# Fitting a nanobody to a flagellar associated protein

How do you cover a greasy patch without stranding the polar groups around it? Our target, a flagellar associated protein from Scenedesmaceae, offers helices rich in valine and alanine beside strands bearing tyrosine and histidine. Scattered among them are asparagines, a lysine and an aspartate, which need partners if they lose their water.

The target sequence: MSCSPNKADKDPQLEESDFDRETARLTVRMLTARAAGVVLQNVAQVDDFKAAWLQEHFKQNPPIEGNDFLTNLLEANPVYATDPYTGAAYHINPAAIASAVLVTREALAAKLSKSITPNVQGANISIMRSHLERHTYVSGSNDYVKPSFRQYRNRRQPQQERLTQ

The starting nanobody: QVQLQESGGGLVQAGGSLRLSCAASGTISGVINDGWYRQAPGKQREWVAGIDLGGSAEYADFVKGRFTISRDNAKNTVFLQMNSLKPEDTAVYYCNREIFTPKRYLNPWGKGTQVTVSS

Backbone model:
Amino acid sequence: MSCSPNKADKDPQLEESDFDRETARLTVRMLTARAAGVVLQNVAQVDDFKAAWLQEHFKQNPPIEGNDFLTNLLEANPVYATDPYTGAAYHINPAAIASAVLVTREALAAKLSKSITPNVQGANISIMRSHLERHTYVSGSNDYVKPSFRQYRNRRQPQQERLTQ
Amino acid sequence: QVQLQESGGGLVQAGGSLRLSCAASGTISGVINDGWYRQAPGKQREWVAGIDLGGSAEYADFVKGRFTISRDNAKNTVFLQMNSLKPEDTAVYYCNREIFTPKRYLNPWGKGTQVTVSS
């Protein structure tokens, strides 16, 4: 079977770069959505009017769109309003909200960067420990033998294109 | 808790100038917006000017070109320079701050300072 002449498929370093770029893009989109949720939750504890405005804006401009969402928010028109029940004047500055999302997603990224590898490794160990503790078998008997931990190294991680961190 | 205290108000003749100050307690970390509002007798409170995290200023149309908002981060103080004052600028002026960190949002108000412009 002759391979297609797609240069991207033939260059391992280009394939690694495409994977890293797509992973970064998806990560930024997820962090933006999470950050927007934190912003909304925090505002809602203090200011129902701003929270309602944010919630409606996020429905029409979903934060999962990542950088596009932030670019659109920076260009949104300011809101000048009076709360009809309290008479309080409101000025909602979309650029300030975008700044809050930017700051928050950077903080979330820093936390993720520190925690992701040990959390994944810990989850993998926990999953494999639980599996082996439930499924160890001694020849033809209901008596189980506790697993030997030294035999688990190759089974703790799925075999894939491994990238050492 | 974050507290805001306005100062610099007083009585001034039309055409005159005043500079309001808003001293904030606590850290400036997390501030995304500072603003000035005013409330005249018998009227609703209205937005006057704002300055965001990056220092970009916005103004209500009725003060544009006459008022300037600024912030001194080292002193944790927000200013409103008011020039060419008119009798209709007579009001209590309040500062307001928006503070956002990943863990909380705060929106404190100052107690206000009276500005009276005589004709």

Every structure and outcome here is a model's prediction, and none comes from an experiment. Residues are numbered sequentially along each chain, without an antibody scheme. Swapped residues always belong to the binder, and the residues they touch to the target. Each round builds on the best design so far and is compared with it.

## CDR2 and the target's strands

We begin by swapping Leu53 to Arg and Glu58 to Phe. Leu53 grazes the target's Ser99, while Glu58 hydrogen-bonds to its His91. The pair is likely a wash, so we keep the starting design. Arg53 only brushes Val103, and Phe58 packs against Pro78, His91 and Asn93. The new packing may simply offset the lost hydrogen bond.

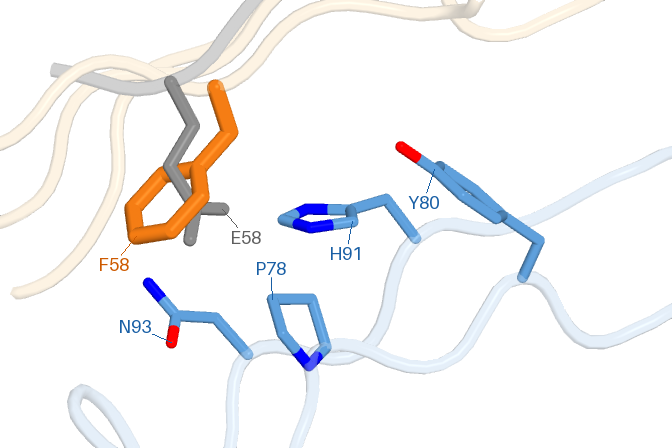
Glu58 to Phe beside the target's Pro78, Tyr80, His91 and Asn93, with the old side chain gray, the new one orange and target residues blue. Throughout, dashed lines are the polar contacts of just the one model drawn; only those that persist from model to model count as bonds in the text.

## The binding loops along the helices

Round two changes Arg104 to Tyr and Tyr105 to Phe, both in CDR3. Arg104 skims the target's Asn42, whereas Tyr105 lies against Asn42, Val43 and Val46 and hydrogen-bonds to Lys50. The predicted effect on binding is unfavorable. The variant has no reliable placement on the target, so we cannot read its contacts. Phenylalanine lacks the hydroxyl that reaches Lys50, which may matter, but the two swaps cannot be separated.

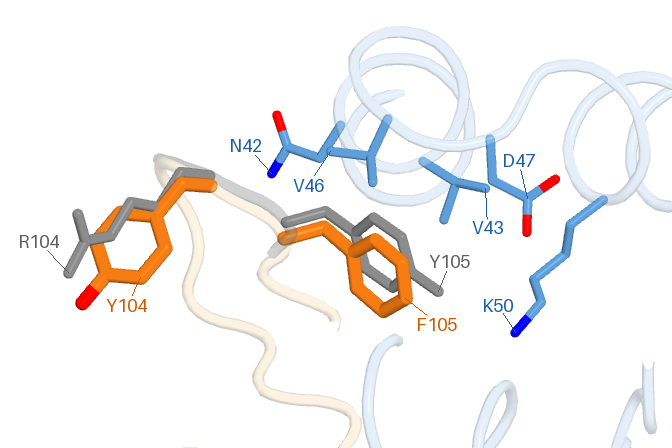
Tyr105 to Phe and Arg104 to Tyr, with the target's Asn42, Val43, Val46, Asp47 and Lys50.

Round three takes Asn33 to Asp in CDR1, where the asparagine lightly touches the target's Asn93 and Ala96. After this swap, the predicted affinity is lower, and the binding geometry becomes uncertain. The two side chains are nearly the same shape, so perhaps a negative charge is unwelcome beside this uncharged patch.

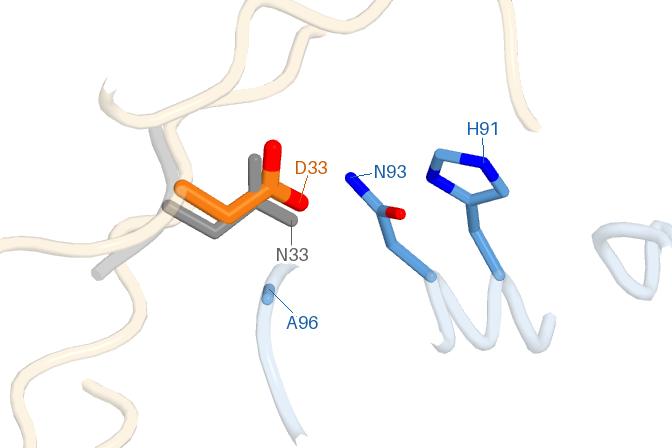
Asn33 to Asp near the target's His91, Asn93 and Ala96.

Next we combine Arg104 to Tyr with Asn107 to Tyr. Arg104 has its faint contact with Asn42, and Asn107 sits at the fringe of the target's Val46, Asp47 and Lys50. This is likely a setback, and no dependable complex emerges. A bulky ring at 107 could crowd that charged rim, though such light contacts explain little.

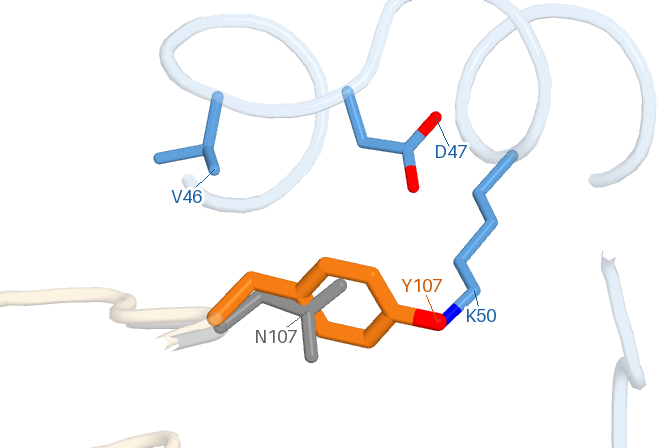
Asn107 to Tyr, laid onto the earlier design's pose, beside the target's Val46, Asp47 and Lys50.

Round five swaps Thr101 to Ser and Pro102 to Phe. Both original residues hydrogen-bond to the target's Asn42 through their backbone, and the proline also rests on Ala107. The computed effect on binding is unfavorable, with the pose left unresolved. Backbone bonds depend on loop shape, and proline and branched threonine both restrict that shape. Replacing them may loosen the turn.

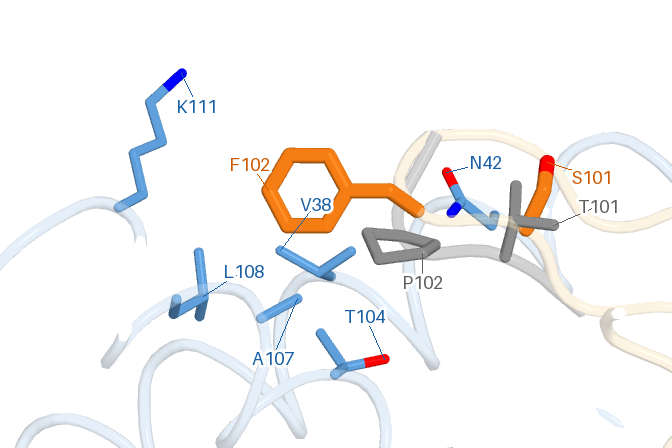
Pro102 to Phe and Thr101 to Ser, with target residues including Val38, Asn42, Thr104 and Ala107.

Now come Asp52 to Gln and Phe100 to Leu. Asp52, in CDR2, just reaches the target's Asn93 and Ala95, while Phe100 packs against its Val39, Asn42 and Ala100. After these swaps, the expected affinity is lower, and the binder cannot be placed with confidence. Leucine may cover less of the helices than a flat ring does, although the glutamine could also contribute.

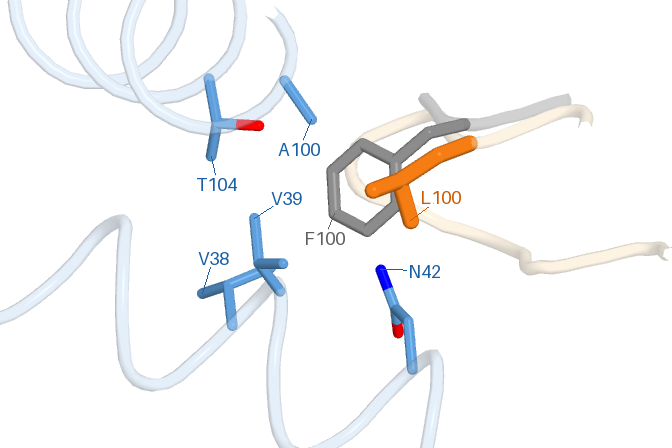
Phe100 to Leu among the target's Val38, Val39, Asn42, Ala100 and Thr104.

Round seven changes only Tyr105 to Met, replacing the ring that spans the target's Asn42, Val43 and Val46 and bonds to Lys50. It is likely a setback, so the starting nanobody remains the best design so far. No trustworthy pose results. Methionine is hydrophobic but flexible, suggesting that greasiness alone cannot replace a rigid ring with a polar tip.

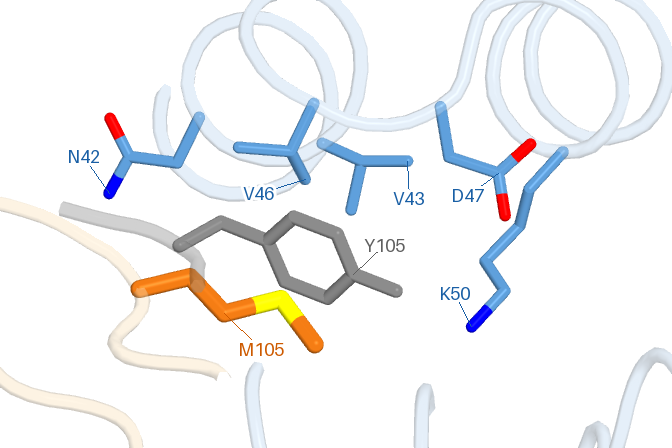
Tyr105 to Met beside the target's Asn42, Val43, Val46 and Lys50.

## Around the target's Ala96 and Ala100

Round eight pairs Ile32 to Val with Phe100 to Tyr. Ile32 rests on the target's Ala96, and Phe100 on Val39, Asn42 and Ala100. The predicted effect on binding is favorable, and we carry both swaps forward. Val32 still meets Ala96, while Tyr100 keeps Val39 and Ala100 and trades Asn42 for Val43. The ring may sit better on this more nonpolar footing, but neither swap earns the credit alone.

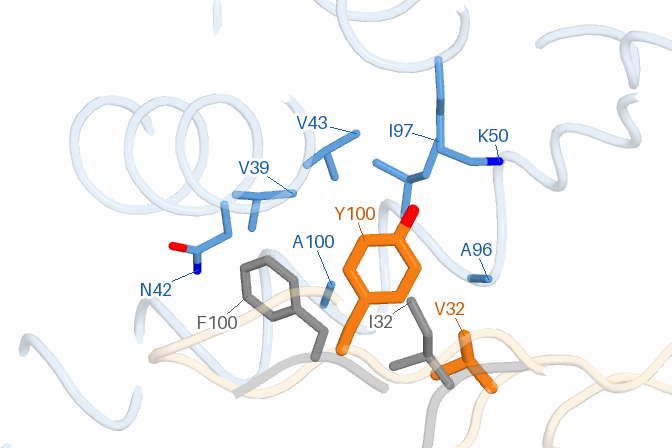
Phe100 to Tyr and Ile32 to Val, with target residues including Val39, Val43, Ala96 and Ala100.

We then try Asn33 to His. In the best design so far, Asn33 has no stable contact with the target. After the swap, the modelled affinity is about the same, so asparagine stays. His33 packs against the target's His91 without evident benefit. Histidine is mostly uncharged, so its tolerance fits the idea that aspartate's trouble here is charge.

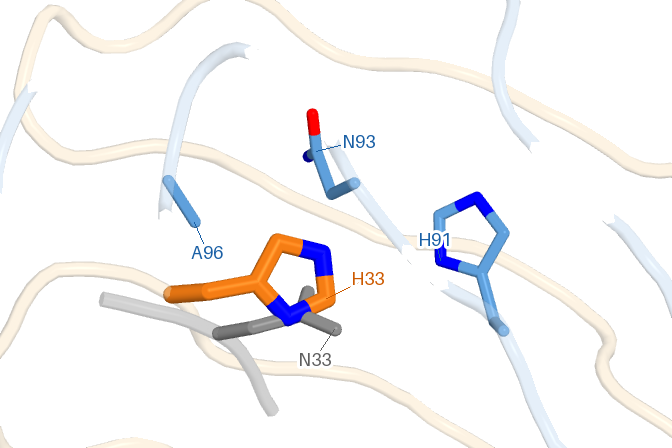
Asn33 to His near the target's His91, Asn93 and Ala96.

Round ten takes Val31 to Ile, at a CDR1 position that makes no lasting contact. This is likely an improvement, and it joins the best design so far. Ile31 packs on the target's Ala96, Ser99 and Val103. Meanwhile the binder's Val32 leaves Ala96, and its Tyr100 picks up the target's Ile97. One extra carbon seems to let the loop settle differently against the helix, whose small side chains leave room for it.

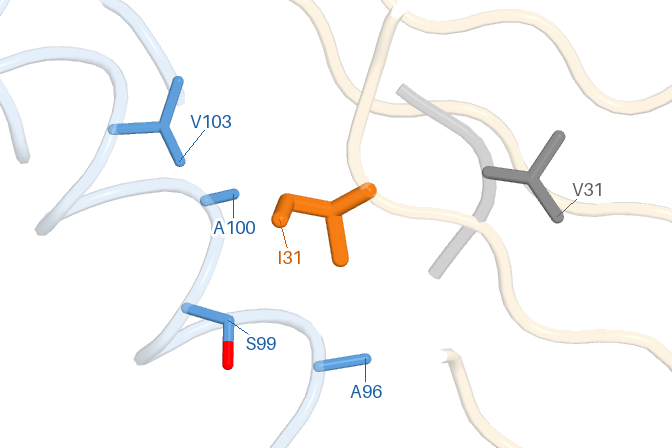
Val31 to Ile, with the old binder laid onto the new pose, beside the target's Ala96, Ser99, Ala100 and Val103.

Round eleven swaps Tyr100 to Val and Pro102 to Ser. Tyr100 now spreads across the target's Val39, Val43, Ala96, Ile97 and Ala100. Pro102 keeps its backbone bond to Asn42 and packs on Val103, Thr104 and Ala107. The computed effect on binding is strongly unfavorable, and no credible pose remains. Both replacements offer less nonpolar surface, and serine frees the backbone, so packing and loop shape may suffer together.

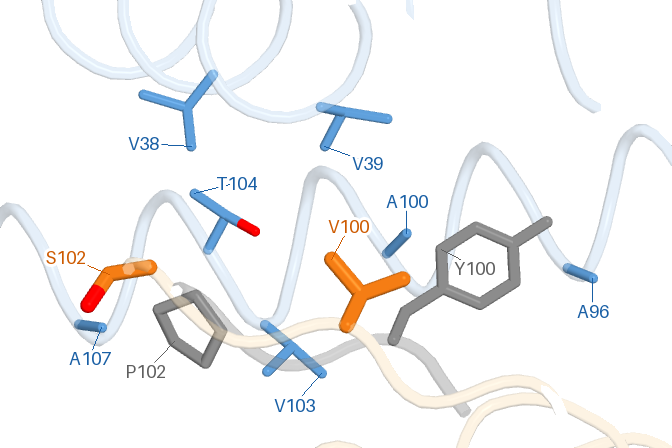
Tyr100 to Val and Pro102 to Ser, with target residues including Val39, Ala96, Ala100, Val103 and Ala107.

Next come Asp52 to Leu and Arg104 to Tyr. The old residues make only glancing contacts, with the target's Asn93 and Asn42 respectively. After these swaps, the predicted affinity is higher, and we keep both. Leu52 packs on Ala95 and Ala96, while Tyr104 still only skims Asn42. The binder's Asn33 now packs against Asn93 and hydrogen-bonds to it, though Tyr100 lets go of Ile97.

Leucine plausibly suits the alanines better than a charged aspartate does, but this round does not isolate it. We also see that Tyr104 can be accommodated, which shifts suspicion toward its partners in rounds two and four.

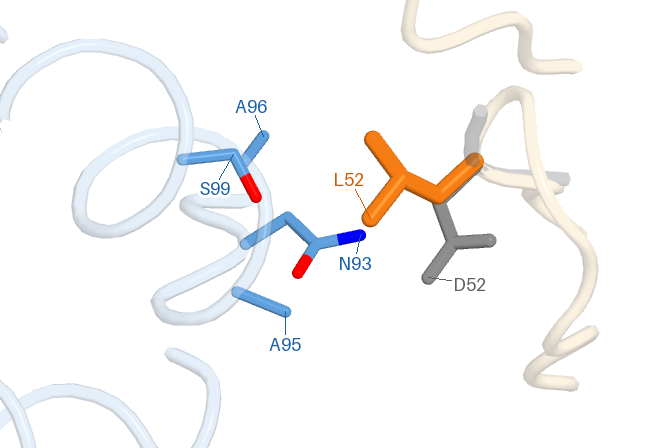
Asp52 to Leu beside the target's Asn93, Ala95, Ala96 and Ser99.

## CDR3 from the target's Asn42 to Lys50

Round thirteen changes Thr101 to Ile and Tyr105 to Leu. Thr101 bonds to the target's Asn42 through its backbone, and Tyr105 now packs along Asn42, Val43, Val46 and Lys50. This is likely a major setback. The complex is too uncertain to inspect. Leucine probably cannot span the tyrosine's stretch of helix, and isoleucine may also disturb the turn.

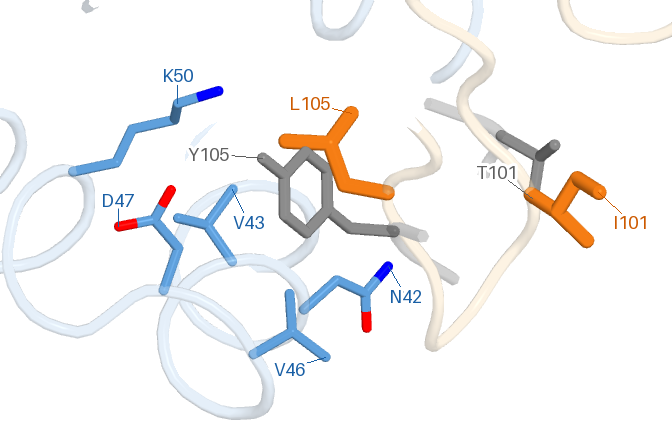
Tyr105 to Leu and Thr101 to Ile, with the target's Asn42, Val43, Val46 and Lys50.

Now we swap Tyr104 to Phe and Asn107 to Thr. Tyr104 grazes the target's Asn42, and Asn107 its Val46 and Asp47. The predicted effect on binding is roughly nil, so the best design so far stands. Phe104 and Thr107 stay peripheral, brushing Asn42 and Val46 respectively, while the binder's Tyr100 loses its packing on Val39. These edge positions apparently tolerate modest changes.

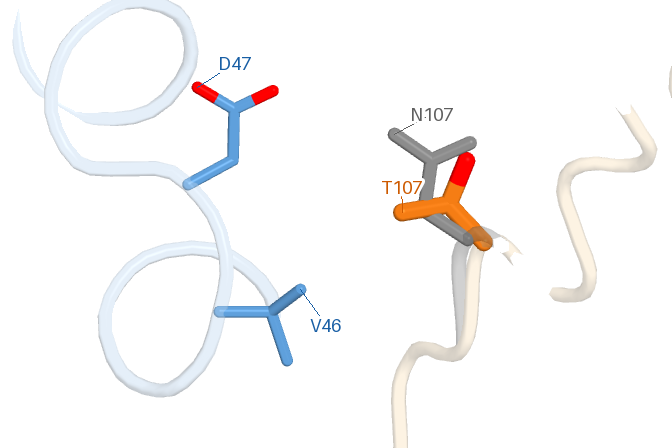
Asn107 to Thr beside the target's Val46 and Asp47.

Round fifteen tries Tyr105 to Gln, at the ring lying along the target's Asn42, Val43, Val46 and Lys50. After this swap, the expected affinity is far lower, with no convincing pose. Glutamine can form hydrogen bonds but offers the valines little. Taken with methionine, it suggests that neither a polar nor a greasy flexible chain can stand in for tyrosine.

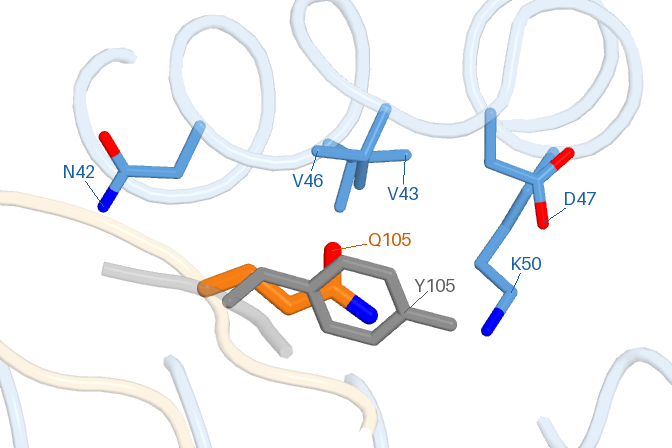
Tyr105 to Gln beside the target's Asn42, Val43, Val46, Asp47 and Lys50.

## The interface as a whole

The overall best is the round twelve design, carrying Val31 to Ile, Ile32 to Val, Asp52 to Leu, Phe100 to Tyr and Arg104 to Tyr. It is predicted to bind far better than the start, with a confidently modelled interface.

Its sequence: QVQLQESGGGLVQAGGSLRLSCAASGTISGIVNDGWYRQAPGKQREWVAGILLGGSAEYADFVKGRFTISRDNAKNTVFLQMNSLKPEDTAVYYCNREIYTPKYYLNPWGKGTQVTVSS

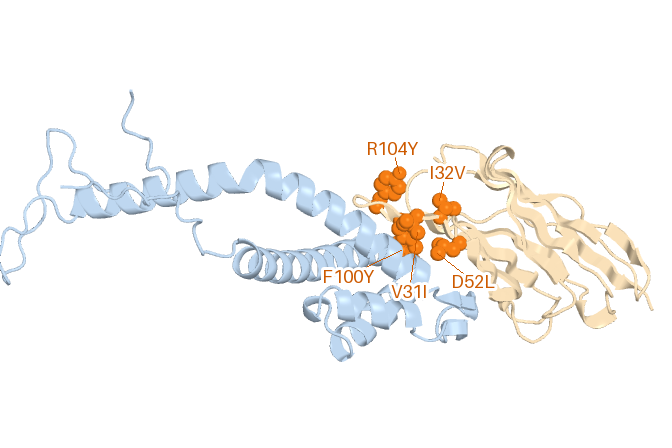
The whole final complex, with the target pale blue, the binder pale orange and side chains that differ from the start as orange spheres.

So what does this target want? The predictions favor a CDR3 with an aromatic ring at 100, over the target's Val39 and Ala100, and tyrosine at 105, along the helix from Asn42 to Lys50. Between them, the binder's Thr101 and Pro102 present their backbone to Asn42. The predictions also favor branched hydrophobic side chains, Ile31 and Leu52, around the target's Ala96, with a neutral residue at 33 near its Asn93.

Supporting these, the binder's Glu98 forms a salt bridge with Lys50 and its Glu58 bonds to His91, while framework Tyr37 and Trp47 pack on the target's strands. Of these, only Glu58 is ever swapped, and it appears replaceable.

The predictions argue against replacing Tyr105 or putting aspartate at 33. Less firmly, since the evidence comes from paired swaps, they discourage losing the ring at 100, altering Thr101 or Pro102, and placing a bulky ring at 107.